# Recognizing the hydrophobic loops of a lipocalin-like protein

A phenylalanine on a loop rich in greasy side chains marked the binding site of the target, a lipocalin-like domain-containing protein from Prevotellaceae. Its designed partner was a 94-residue minibinder.

Target sequence: MLMLLWCIVSLNSVYAANEAHVGDRVAYSGTLTRVYMNGEKASGQAVKAFVTKTSEHTYTIELQEFKAGKMPGTIQVIAKDVSVSADGSFNMPSMQNIIMLKLFVLFKTKSSFNASLSGTITSDGRLTFTVTSVNAKYFGIPFKAIVTFKGHR

Starting binder: MKKYTFKEMDEAIEEILDEVFYRAFDEEANKEERDKILSKQVKKGKKFVKKKAKEKGYKSGKEISEKEFYKLLFEFLKKEGKKKGIEVELIDNQ

That phenylalanine, target F107, met the binder's third helix. The first helix reached across target L103, V105, L106 and a second patch from Y138 to F143, while a short binder strand paired with target K108 and K110. All structures and binding effects were computed, and none was tested experimentally. Each variant was made from the parent sequence, the best design so far, and its mutations were dropped unless noted.

## The paired strand and the aromatic contacts

The first variant carried E to Q at position 87, where glutamate lay against target K110 and hydrogen-bonded to it, backbone to backbone. The binder ended up with about the same predicted affinity. Glutamine kept both interactions, suggesting that the charge mattered little.

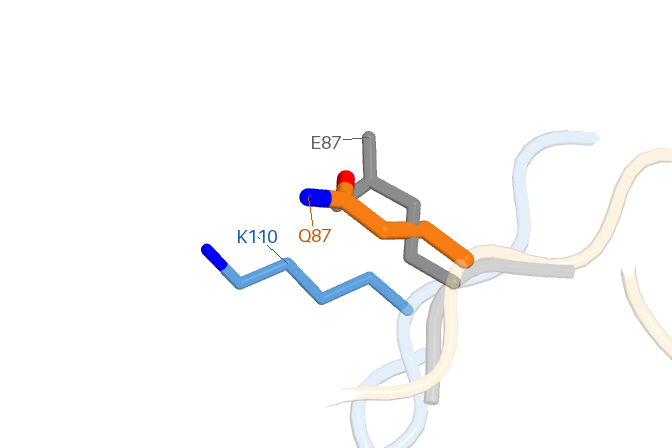
E to Q at position 87 beside target K110, with the old side chain gray, the new one orange and the target blue. These views use one predicted model apiece and draw its polar contacts as dashes; the text goes by what most predictions agree on, which may be fewer bonds.

Next, F to L at position 25 accompanied I to D at position 86. The phenylalanine had touched target Y138, I141 and F143, and the isoleucine target T109, S111, Y138 and F139. The takeaway was that predicted binding held steady. Leucine kept the same partners, while aspartate hydrogen-bonded to the backbone of target F139, perhaps offsetting its lost packing.

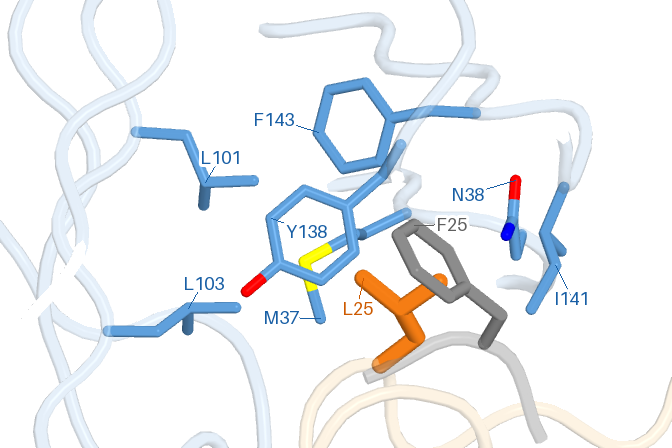
F to L at position 25, with target Y138, I141 and F143.

A change of F to Y at position 74 altered a ring resting on target F107. The computed outcome for binding was essentially no change. Tyrosine kept the contact, apparently with room for its hydroxyl.

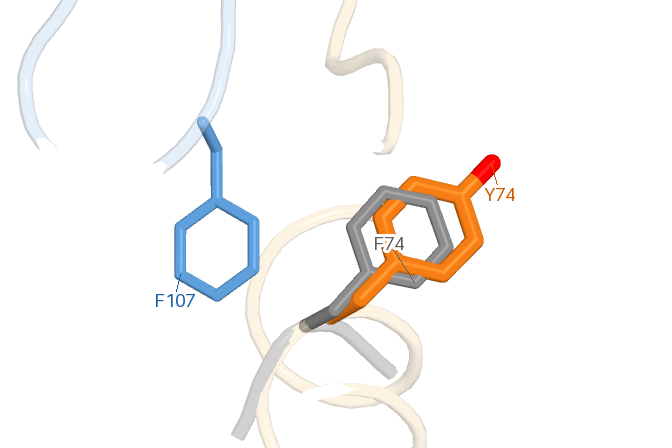
F to Y at position 74, with target F107.

Another variant combined A to N at position 29, G to Y at position 81 and E to Y at position 87. The original residues respectively touched target N38, grazed F139 and paired with K110. The modeled interaction lost much of its strength against the parent sequence. No reliable placement emerged. A ring replacing glycine may have crowded target F139, but the cause was not isolated.

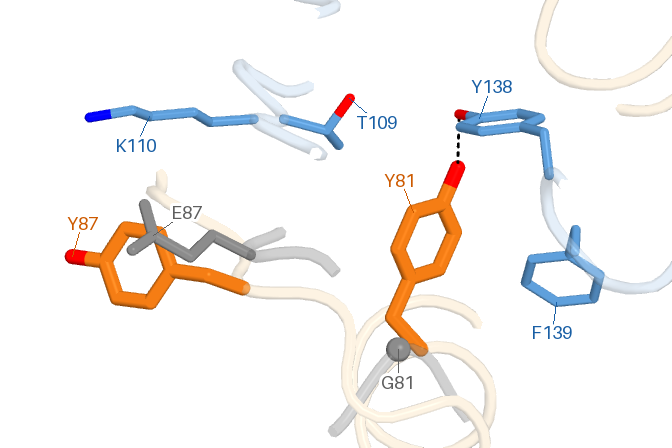
E to Y at position 87 and G to Y at position 81, with target K110 and F139.

The mutation F to Y at position 25 added a hydroxyl to the ring touching target Y138, I141 and F143. The binder ended up binding worse in the prediction. Its placement became uncertain, possibly because a polar group suited this greasy patch poorly.

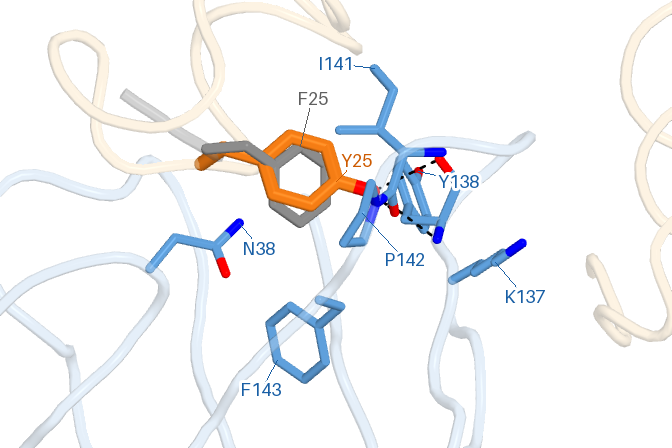
F to Y at position 25, with target Y138, I141 and F143.

Then came L to F at position 73 and V to N at position 88, whose side chains had met target F107 and T109, respectively. The upshot was that predicted binding deteriorated sharply. With no dependable structure, both added bulk and lost hydrophobic packing remained plausible causes.

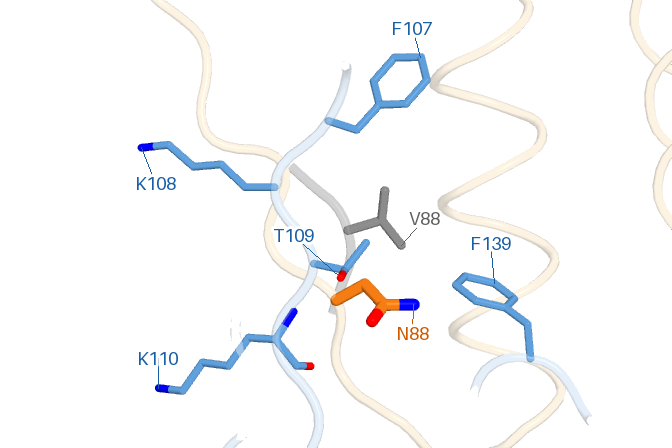
V to N at position 88, with target F107 and T109.

## The first helix and its adjoining loop

A change of A to Y at position 24 enlarged a residue touching target L103. The expected outcome was little change in binding. Tyrosine also reached target M71 and P72, and its backbone hydrogen-bonded to target N38. Binder D26 lost its salt bridge to target K41, however, which may have canceled those gains.

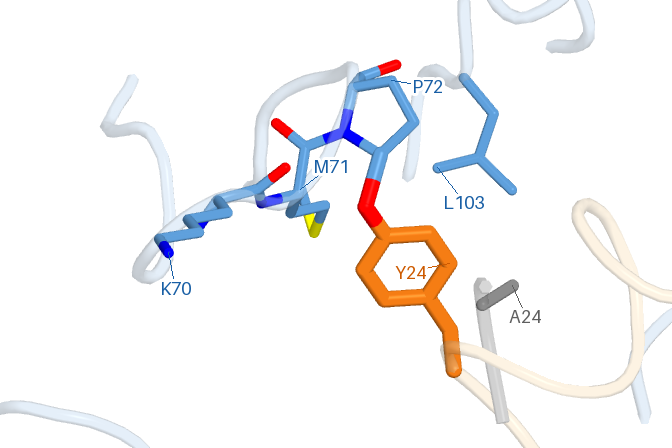
A to Y at position 24, with target M71, P72 and L103.

The next variant joined E to F at position 19, V to W at position 20 and I to W at position 37. Glutamate had grazed target V105, valine had rested on it, and isoleucine had met target G140 and I141. The predicted interaction was far weaker than that of the parent sequence. The binder found no well-defined position, perhaps because the large rings could not all fit.

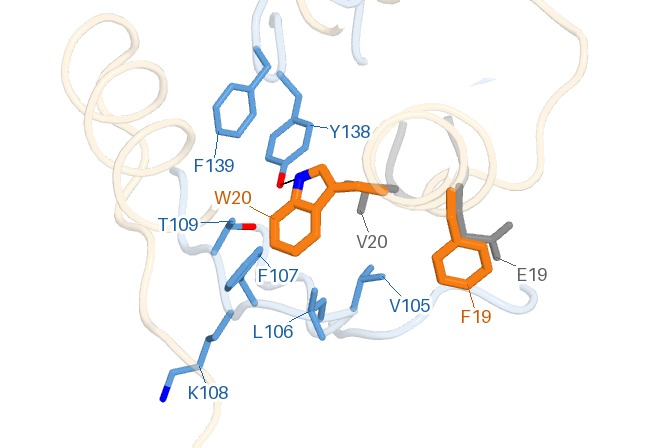
V to W at position 20 and E to F at position 19, with target V105 and L106.

The mutations E to R at position 27 and R to K at position 34 altered a salt bridge to target K41 and a contact with target I141, respectively. The binder ended up with lower predicted affinity. Its geometry was unresolved, although repulsion between the new arginine and target K41 offered one explanation.

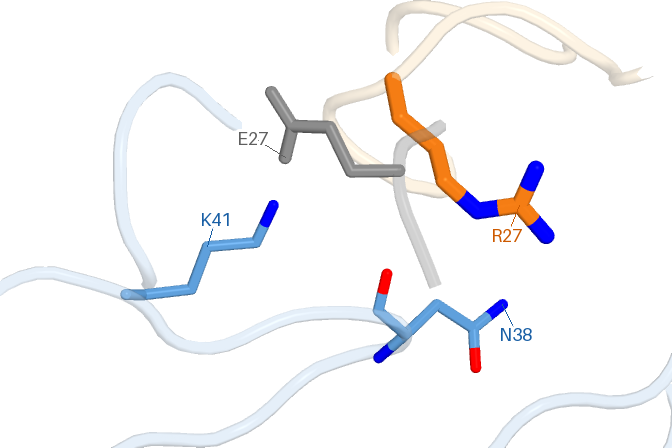
E to R at position 27, with target N38 and K41.

A further variant paired A to E at position 29 with I to V at position 86. Alanine had touched target N38, and isoleucine target T109, S111, Y138 and F139. The takeaway was that predicted binding improved, and both mutations entered the parent sequence. Glutamate reached target Y36 with a hydrogen bond, while valine preserved most of the old packing. Either could have supplied the gain.

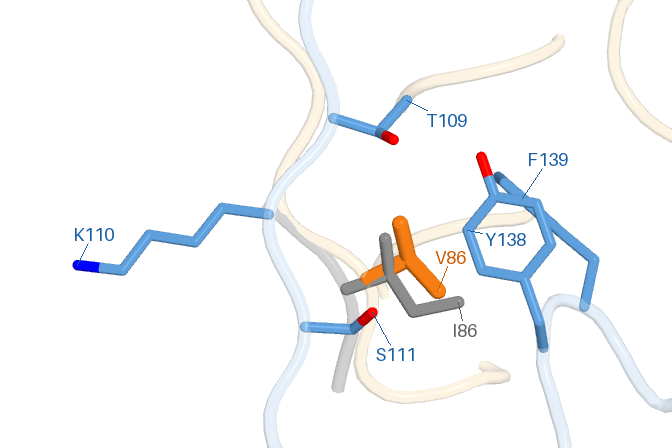
I to V at position 86, with target T109, Y138 and F139.

## Around the target's aromatic patch

The binder next received F to L at position 25, E to K at position 28 and I to K at position 37. In the new parent sequence, phenylalanine touched target M37, L101, Y138 and F143, glutamate grazed target N38, and isoleucine met target I141. The computed outcome was a steep decline in binding. The binder shifted, leucine only brushed target I141, and neither lysine found a lasting partner. Positive charge near target K41 or against hydrophobic I141 may have been responsible.

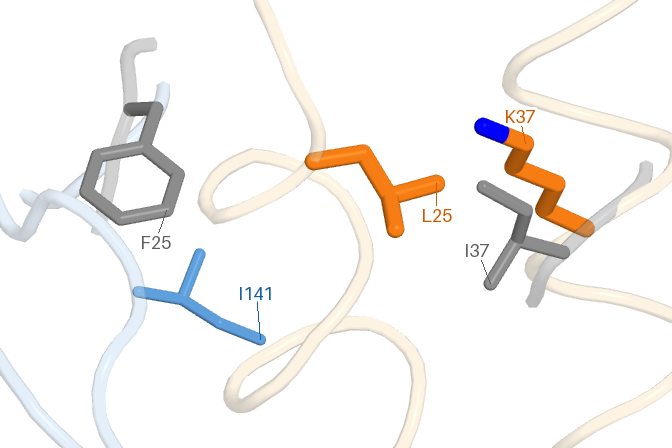
F to L at position 25 and I to K at position 37, with target I141.

Another set comprised E to H at position 28, E to W at position 33 and L to E at position 77. The old residues had respectively brushed target N38 and rested on P142 and F107. The modeled interaction lost a great deal of strength. Histidine and tryptophan packed against target N38 and P142, but the binder moved, and the new glutamate lay against target Y138 and F139. A charge was probably a poor neighbor for target F107.

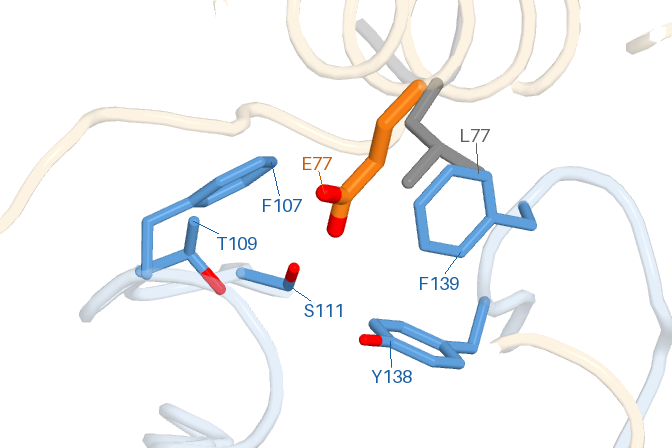
L to E at position 77, with target F107, Y138 and F139.

The mutation F to L at position 25 then came alone, replacing the ring against target M37, L101, Y138 and F143. The binder ended up binding better in the prediction, and leucine was kept. It touched target Y138, I141 and F143, while binder D26 gained a hydrogen bond to the backbone of target K70, and binder E27 gained one to target N38. The smaller side chain may have let the loop settle, a benefit that companion mutations or a different background had perhaps hidden earlier.

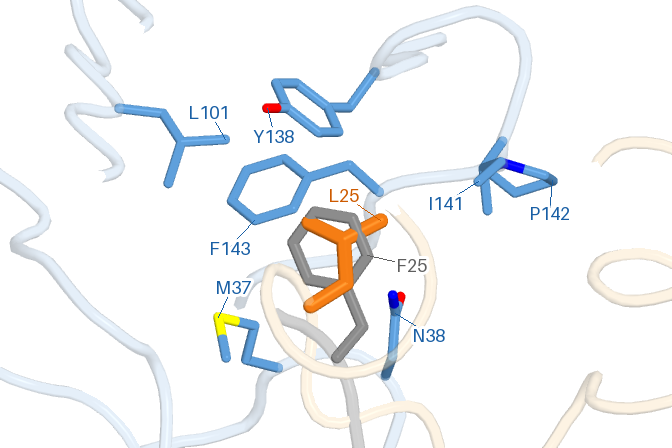
F to L at position 25, with target M37, L101, Y138, I141 and F143.

With E to V at position 27, the binder gave up a glutamate that touched and hydrogen-bonded to target N38. In short, predicted binding held steady. Valine made only a glancing contact there, so the hydrogen bond seemed dispensable.

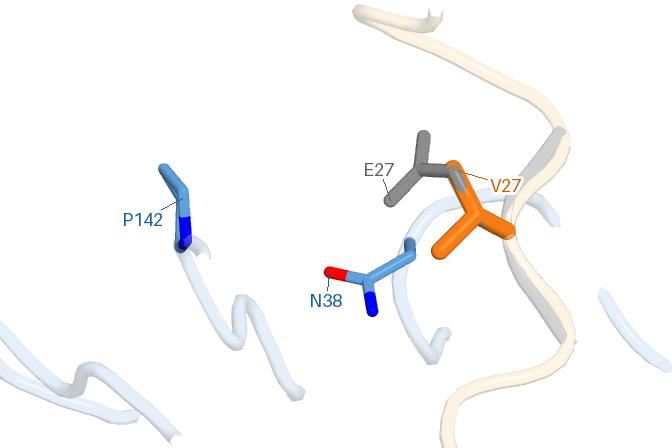
E to V at position 27, with target N38 and P142.

## The strand edge and the helical faces

Changes of V to Q at position 88 and E to L at position 89 affected packing on target T109 and backbone pairing with target K108, respectively. The predicted outcome was a large decline in binding. The binder sat differently, with glutamine against target Y138 and F139, hydrogen-bonded to the latter's backbone, and leucine skimming target S111. These contacts apparently could not replace the strand pairing.

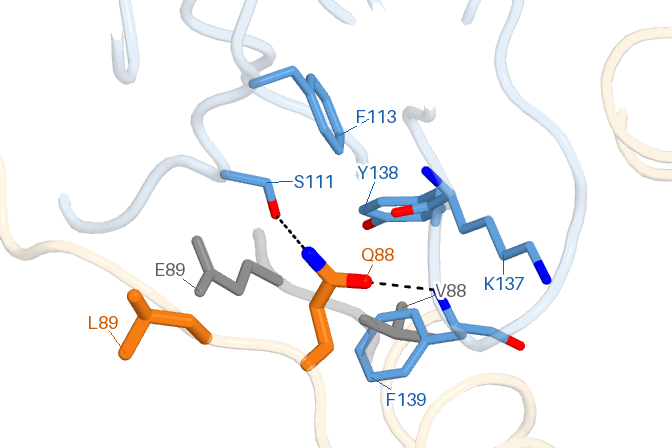
V to Q at position 88 and E to L at position 89, with target S111, Y138 and F139.

One variant brought together E to A at position 19, F to L at position 21 and E to V at position 27. Position 19 had touched target V105, position 21 target F139 and I141, and position 27 had hydrogen-bonded to target N38. The modeled interaction gained strength over the parent sequence, and all three were retained. Alanine grazed target V105, leucine held F139 and valine rested on N38, while the backbones of binder L25 and E29 gained hydrogen bonds to target N38. Smaller side chains may have allowed closer seating, though the valine alone had not sufficed.

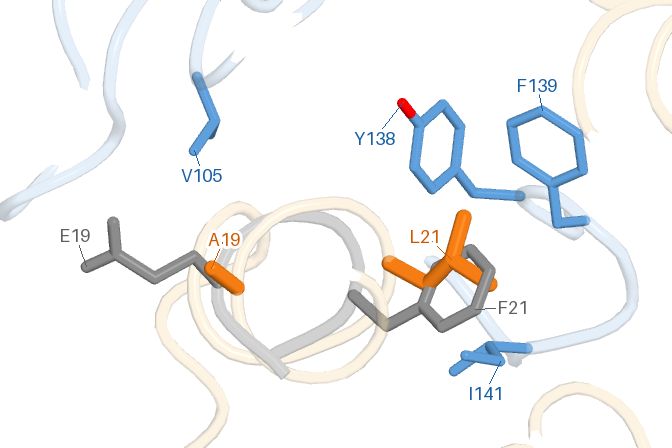
F to L at position 21 and E to A at position 19, with target V105, F139 and I141.

The mutation V to I at position 20 lengthened a side chain lying on target V105. The binder ended up with much the same computed affinity. Isoleucine also reached target F107, but the extra contact appeared to add little.

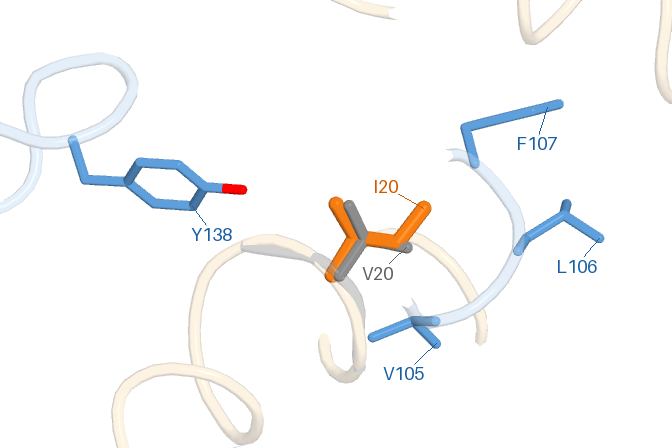
V to I at position 20, with target V105 and F107.

The mutation R to L at position 34 removed an arginine that touched target N38, I141 and P142 and hydrogen-bonded to N38 and the P142 backbone. The takeaway was that predicted binding held steady. Leucine still covered target I141 and P142, suggesting that packing mattered more here than those hydrogen bonds.

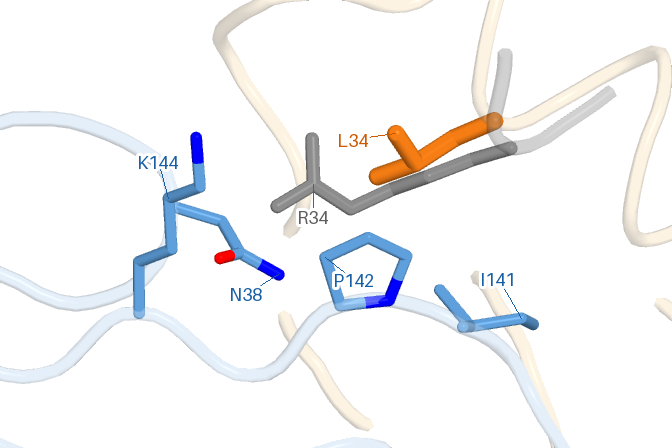
R to L at position 34, with target N38, I141 and P142.

## The whole interface

The best design carried A19, L21, L25, V27, E29 and V86, and was predicted to bind far better than the start.

Its sequence: MKKYTFKEMDEAIEEILDAVLYRALDVEENKEERDKILSKQVKKGKKFVKKKAKEKGYKSGKEISEKEFYKLLFEFLKKEGKKKGVEVELIDNQ

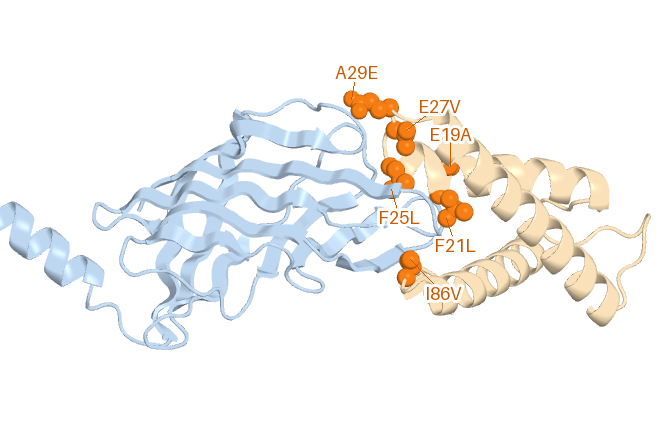
The final complex, with the target pale blue, the binder pale orange and side chains differing from the start as orange spheres.

The predictions favored hydrophobic cover for target V105, L106 and F107, supplied by binder I16, V20, Y70, L73, F74, L77 and L90. Against the target's Y138 to F143 patch, they favored modest aliphatic side chains, most clearly leucine at binder position 25, since L21 and V86 arrived only alongside other mutations. Polar contacts flanked this core: binder positions 87 and 89 paired with the target strand on either side of binder V88, and the loop bearing acidic D26, E28 and E29 engaged target Y36, N38 and K41.

The predictions disfavored tyrosine at binder position 25. They also disfavored combinations that piled large rings onto the helices, put charge at positions 37 or 77, made positions 27 or 28 positive, or put a polar side chain at position 88.